The target was the putative transcription regulator containing an HTH domain from Desulfovibrio ferrophilus.

Target sequence: MEKIIVNLCESLHLQKPNRQARLKAWMVTYGLESRELARAAGVSPQMMSMIISGRRAPRERIERLVQAGVPRELLPDPREGKRSSSSSIA

Starting nanobody (numbered sequentially, without an antibody scheme): QVQLVETGGGLVQAGGSLRLSCATSGFILKLALAGWYRQAPGKERELVASISNRGSTNYADSVKGRFTISRDNAKNTISLEMNSLKPDDTAVYYCNIKGIFRGDVDNWGQGTQVTVSS

Modelled complex:
Amino acid sequence: MEKIIVNLCESLHLQKPNRQARLKAWMVTYGLESRELARAAGVSPQMMSMIISGRRAPRERIERLVQAGVPRELLPDPREGKRSSSSSIA
Amino acid sequence: QVQLVETGGGLVQAGGSLRLSCATSGFILKLALAGWYRQAPGKERELVASISNRGSTNYADSVKGRFTISRDNAKNTISLEMNSLKPDDTAVYYCNIKGIFRGDVDNWGQGTQVTVSS
């Protein structure tokens, strides 16, 4: 059954849920609200909203969330800040 | 920072009761397996009681029927009610939490001494 479902998704070219959607679904599964994550990370509700969306990824706060029990793969990567490639193909 | 602080230890006569409390911070307790361990002098640390994130409990045979573990996720506390204490229960008692996702979190308190006199 799972194999047939996966094949159908690939046939329809359906996108996998993005990180934010997976985090939100995980929070619902375990009855967690953003304010509980904010308290664990020691951040304001506004900062927590930005972390959840991936607009901010402060390394120290992300590590505190991992230490507080949040799976790392559901959190934004602190190293994925905006980067300019300096290489050009000329 | 994840912190666990045990309180409620002390000296008690055999047959007496104590209630240990573990205050947790920096961790989302809804995501933890919680436990109490003890270590007597010259012995290895041993599991006394554990309670899952869903409330399922497990006890060492030596304490069944006498000890009760509980958790309060809203207050971020883990408790151990100890009744009918015996001199053999004398030990340092440690609170522990483990994250339920891959064990990335495994944290201990500093311990609280429980001494049961005969």

All structures and binding outcomes described here were computed, and none was measured.

## Step 1: L31→V + K98→R

Engineered into the starting design, L31→V + K98→R tightened predicted binding. In CDR1, L31 had packed against target W26, Y30, L32 and G69, and the shorter valine kept all but L32. Binder I28 also lost contact with target A40. Position 98, in CDR3, had no consistent contact as lysine or arginine. These contacts did not explain the gain, and neither mutation could be credited alone. The variant became the current lead.

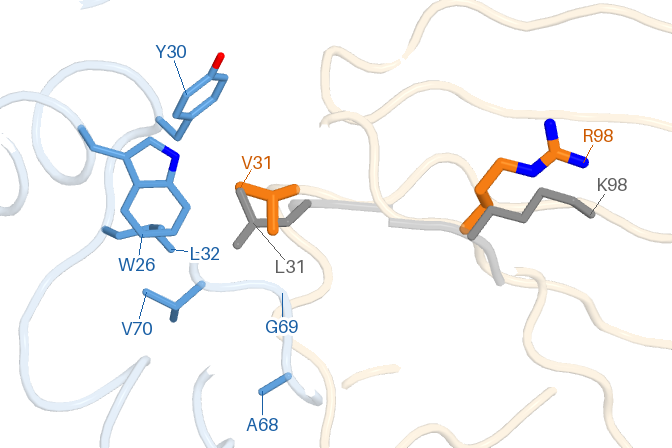
The L31→V + K98→R variant near target W26, Y30, L32 and G69, with old side chains gray, new ones orange and target residues blue. Each close-up shows one of several predicted models, with close polar atoms joined by dashes; the text follows the consensus of the predictions, so the two can differ.

## Step 2: F27→L + I28→V

The F27→L + I28→V variant was predicted to bind far worse than the current lead. In CDR1, F27 had rested on target Q67, A68 and G69, while I28 had packed against L32, L37 and A68 and formed a backbone-to-backbone hydrogen bond with A68. The variant could not be placed reliably on the target. Shrinking both side chains may have left a hydrophobic patch underfilled, although their effects were not separated.

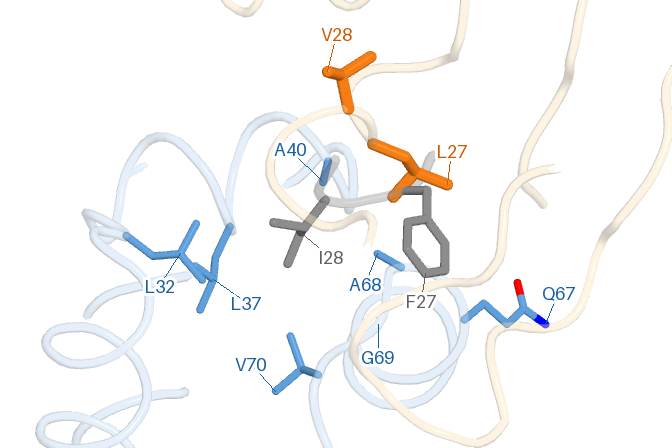
F27→L + I28→V laid onto the earlier pose, near target L32, L37, Q67 and A68.

## Step 3: G26→K

G26→K appeared to leave predicted affinity much lower. The CDR1 glycine had only grazed target A40, Q67 and A68, and no dependable binding arrangement emerged with lysine. Because glycine needs little room and permits unusual backbone angles, a side chain here may have crowded the interface or distorted the loop.

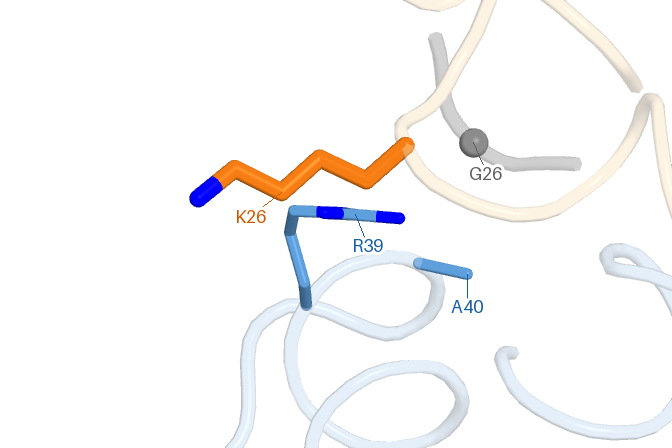
G26→K laid onto the earlier pose, beside target R39 and A40.

## Step 4: I28→Q + F101→M

For I28→Q + F101→M, the prediction was severely impaired binding. I28 had occupied the nonpolar surface of target L32, L37 and A68, and F101, in CDR3, had packed against target W26, Y30 and P71. The new complex was too uncertain to assign contacts. A polar amide would plausibly suit the first site poorly, but methionine's share in the loss remained unknown.

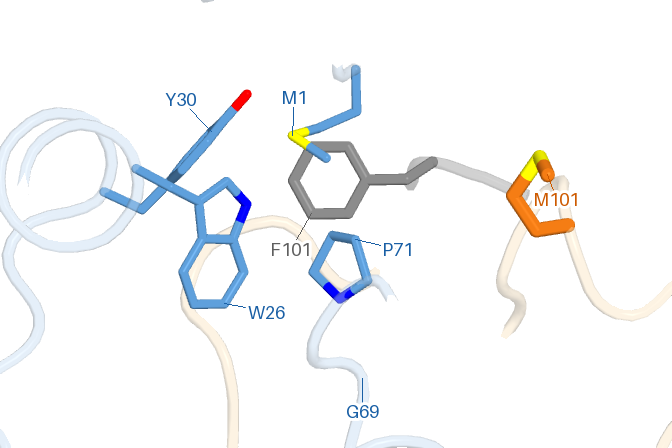
F101→M in the double mutant, laid onto the earlier pose near target W26, Y30 and P71.

## Step 5: I28→T

With I28→T, binding was expected to fall sharply relative to the current lead, and no reliable pose was found. Threonine retains isoleucine's branching but is smaller and carries a hydroxyl. This single mutation suggested that the surface formed by target L32, L37 and A68 called for a larger, fully nonpolar side chain.

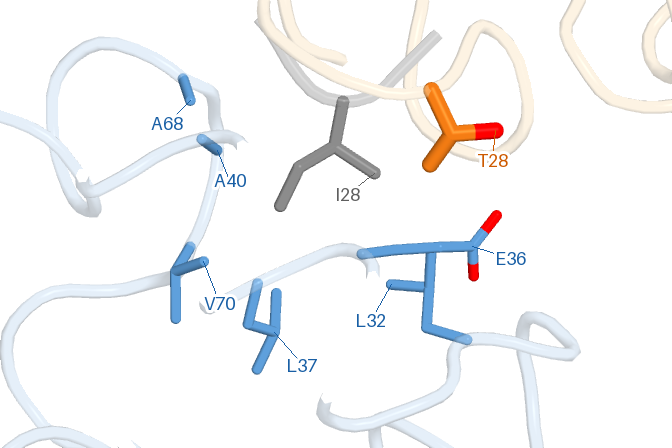
I28→T near target L32, L37, A40 and A68.

## Step 6: G26→I + V31→G

Against the current lead, G26→I + V31→G came out far worse in the predictions. The pair added bulk where the binder had only skimmed the target and removed the side chain that had packed against target W26, Y30 and G69. Either change could have unsettled CDR1, and the variant's position on the target was unresolved.

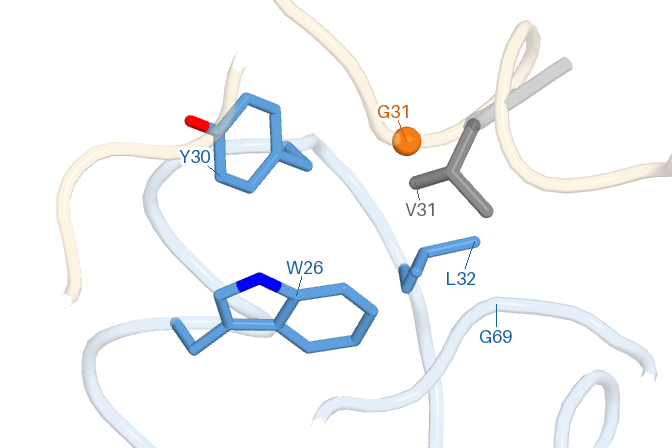
V31→G in the double mutant, near target W26, Y30, L32 and G69.

## Step 7: K30→P + R102→E

Introducing K30→P + R102→E greatly loosened predicted binding. K30, in CDR1, had formed a salt bridge with target E36, hydrogen-bonded to the backbone of target G31 and packed against L32. R102, in CDR3, had made no lasting contact. No credible complex was obtained. Proline lacks lysine's charge and hydrogen-bond donors and restricts the backbone, making it a likely cause, though the charge reversal at 102 may also have mattered.

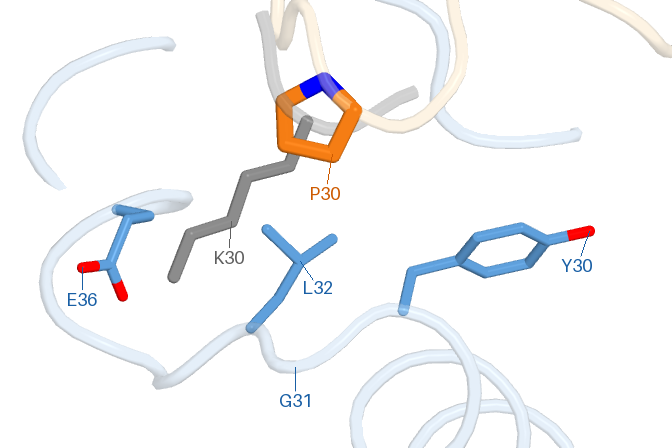
K30→P in the double mutant, near target G31, L32 and E36.

## Step 8: I100→F

The I100→F variant was predicted to bind worse. In CDR3, isoleucine had packed against target Y30, whereas phenylalanine only brushed it. Binder F101 also lost Y30, while binder N53 gained it and I28 regained target A40. The larger ring apparently rearranged the packing around the tyrosine without fitting well itself.

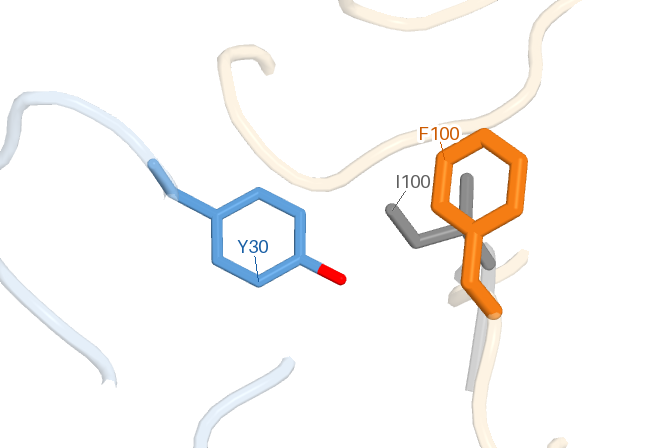
I100→F beside target Y30.

## Step 9: G26→F + V31→F

G26→F + V31→F seemed to leave computed affinity far lower, with no trustworthy pose. One ring replaced the glycine near target A40 and A68, and the other replaced the valine against target W26, Y30 and G69. Crowding was plausible at either CDR1 site, but the pair did not reveal which.

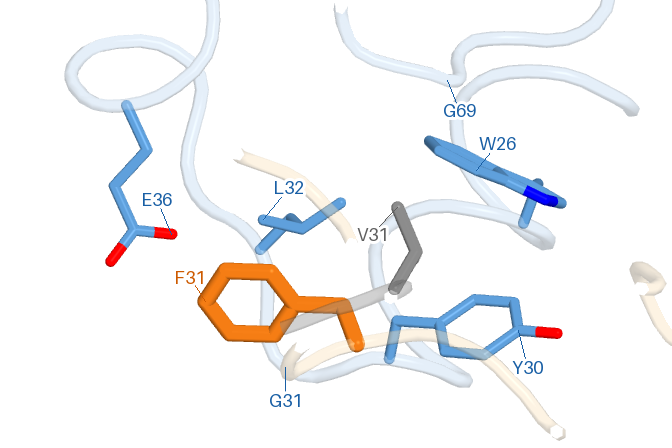
V31→F in the double mutant, near target W26, Y30, L32 and G69.

## Step 10: F27→S + F101→S

The prediction for F27→S + F101→S was greatly impaired binding. The rings had covered target Q67, A68 and G69 from CDR1, and target W26, Y30 and P71 from CDR3. With two small, polar serines, the binder could not be confidently positioned. The combined loss of nonpolar surface may have been responsible, which did not establish that either ring was essential.

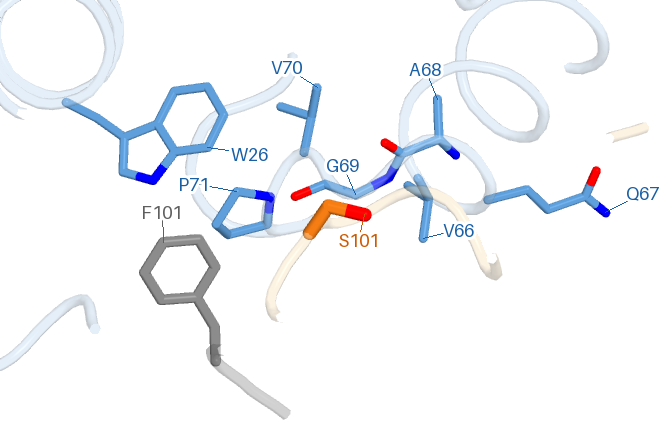
F101→S in the double mutant, laid onto the earlier pose near target W26, G69 and P71.

## Step 11: N53→R + F101→I

Once N53→R + F101→I was introduced, binding was expected to decrease. In CDR2, arginine packed against target Y30, which asparagine had scarcely reached. Isoleucine at binder position 101 kept target P71 but lost W26 and Y30. The exchange was evidently unfavorable overall, although the cost could have come from either mutation.

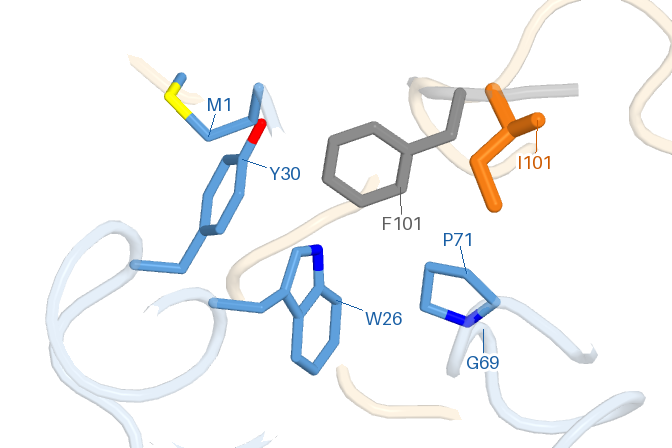
F101→I in the double mutant, near target W26, Y30 and P71.

## Step 12: G26→D

Compared with the current lead, G26→D was computed to be far worse. Unlike the glycine, the aspartate formed a salt bridge with target R64. The backbone of binder S25 also gained a hydrogen bond to target R39, and I28 reached target A40. These added contacts did not explain the loss. Together with the earlier substitutions here, the result suggested that CDR1 depended on glycine's small size or backbone freedom.

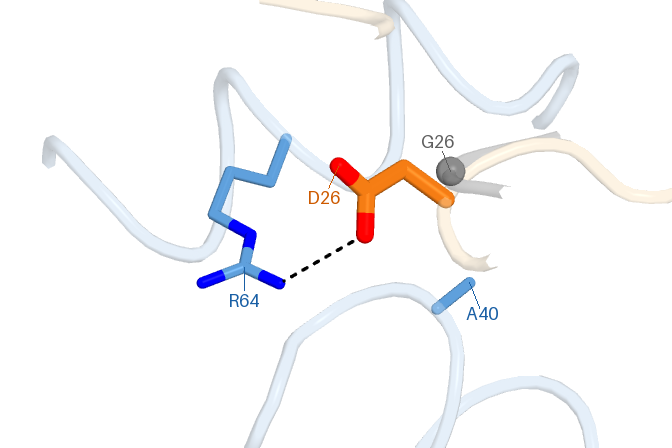
G26→D near target A40 and R64.

## Step 13: F101→T

Placed in the current lead, F101→T roughly preserved predicted binding. Threonine gave up the ring's packing against target W26, Y30 and P71, keeping only a faint contact with P71, while binder I28 gained target A40. The ring therefore seemed less important than its contacts implied, and the losses in earlier pairs involving position 101 may have owed much to the accompanying mutations. The current lead kept F101.

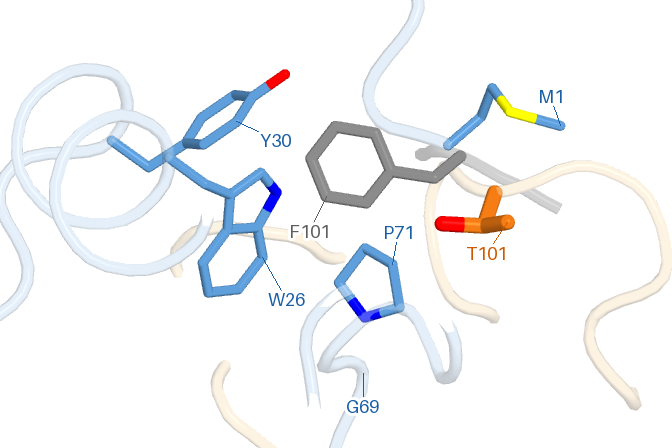
F101→T near target W26, Y30 and P71.

## Step 14: I28→L

The I28→L variant was predicted to bind better. Leucine retained the packing against target L32, L37 and A68 and the backbone hydrogen bond with A68, and added contacts with E36 and A40. It matches isoleucine in size and hydrophobicity but branches farther from the backbone, which probably let it fit more fully between the target's helices. This variant became the current lead.

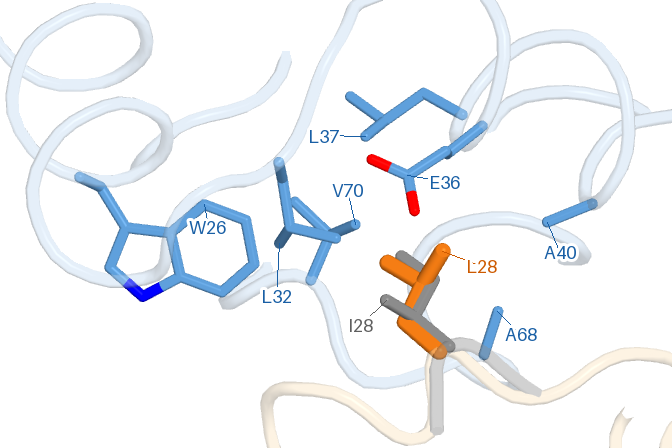
I28→L among target L32, E36, L37, A40 and A68.

## Step 15: F27→L + R102→N

F27→L + R102→N appeared to raise predicted affinity further. Leucine touched target Q67 and A68 only lightly, where phenylalanine had packed against both and G69. Asparagine replaced arginine's glancing contacts with target P71 and R72 by a hydrogen bond to the backbone of target V66. Binder F101 and V105 also recovered packing against target P71 and Q67, respectively.

The short amide may have steadied CDR3, though its effect was not isolated. The tolerance of L27 here also hinted that V28 had been the liability in step 2. Both mutations were carried into the current lead.

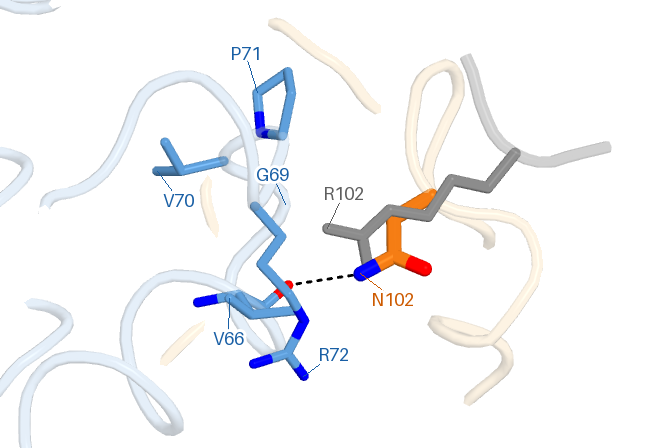
R102→N in the double mutant, near target V66, P71 and R72.

## Step 16: N102→R + V105→Y

For N102→R + V105→Y, impaired binding was predicted. The restored arginine lost the hydrogen bond to target V66 and merely grazed R72. Farther along CDR3, tyrosine packed against target V66, whereas valine had rested on Q67. The result was consistent with a useful role for the asparagine, but the bulkier tyrosine could also have been at fault.

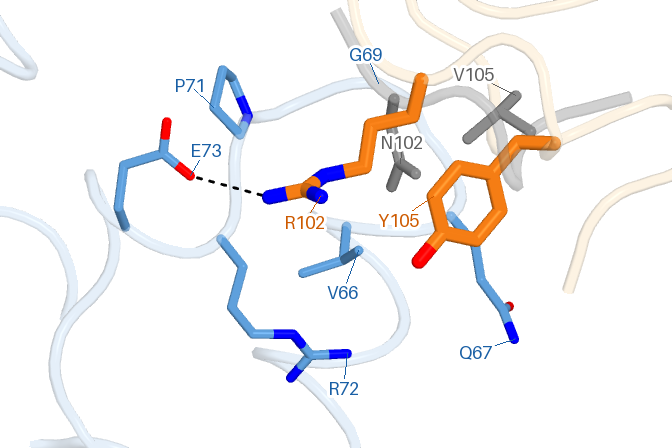
N102→R + V105→Y near target V66, Q67 and R72.

## Step 17: V31→R

With V31→R, binding was expected to drop far below that of the current lead. Valine had packed against target W26 and Y30, and the arginine variant yielded no reliable arrangement. Although arginine can stack on aromatic rings, this site probably could not accommodate its length and charge.

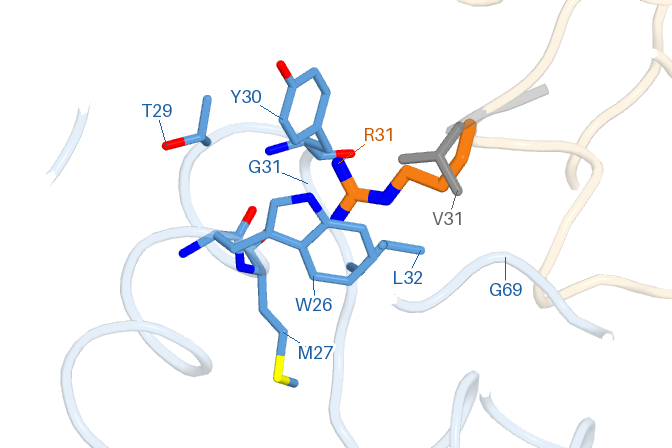
V31→R laid onto the earlier pose, near target W26, Y30 and L32.

## Step 18: L27→I + N102→Y

Relative to the current lead, L27→I + N102→Y was worse in the predictions. Isoleucine skimmed target Q67 and A68 much as leucine had, while tyrosine lost the hydrogen bond to target V66 and found no stable partner. That loss was the likelier cause, although an effect of isoleucine on the CDR1 backbone could not be excluded.

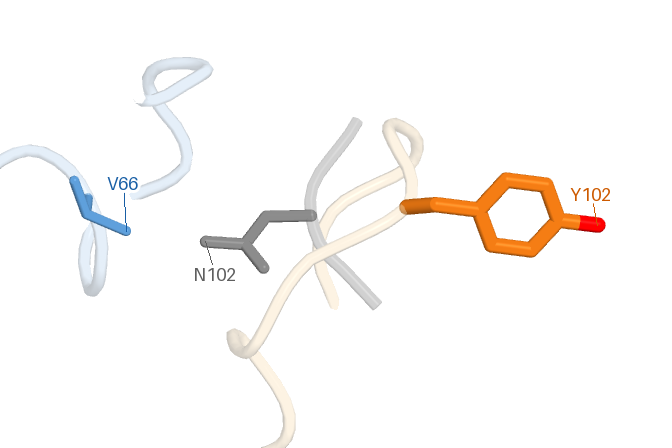
N102→Y in the double mutant, beside target V66.

## The final design and the target's preferences

The best design was that of step 15, carrying F27→L + I28→L + L31→V + K98→R + R102→N. It was predicted to bind far better than the starting nanobody, with a confidently modelled interface.

Final sequence: QVQLVETGGGLVQAGGSLRLSCATSGLLLKVALAGWYRQAPGKERELVASISNRGSTNYADSVKGRFTISRDNAKNTISLEMNSLKPDDTAVYYCNIRGIFNGDVDNWGQGTQVTVSS

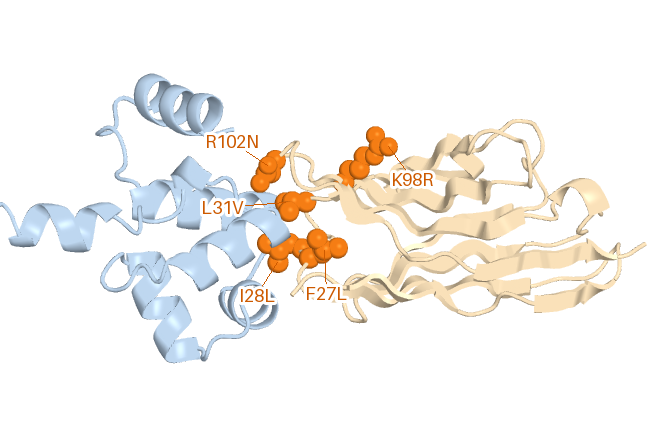
The final complex, with the target pale blue, the binder pale orange and side chains differing from the start as orange spheres.

The predictions favored an interface centered on CDR1. Binder position 28 was best served by leucine, packed against target L32, E36, L37 and A68 with its backbone bonded to A68. Position 31 suited a modest aliphatic side chain, such as valine, against target W26 and Y30. Between them, binder K30 supplied a positive charge for target E36 and a donor for the G31 backbone, although it was never mutated alone.

In CDR3, the favored design offered asparagine at 102 to the backbone of target V66 and valine at 105 to Q67, both supported only by paired mutations. Isoleucine was preferred to phenylalanine at 100. Binder F101 covered target W26, Y30 and P71 but could give way to threonine, and CDR1 position 27 did not appear to require a ring.

The predictions argued against replacing binder G26, even to gain a salt bridge, against smaller or polar side chains at 28, and against arginine at 31. Glycine and phenylalanine at 31 and proline at 30 were also suspect, though each was tested only alongside another mutation.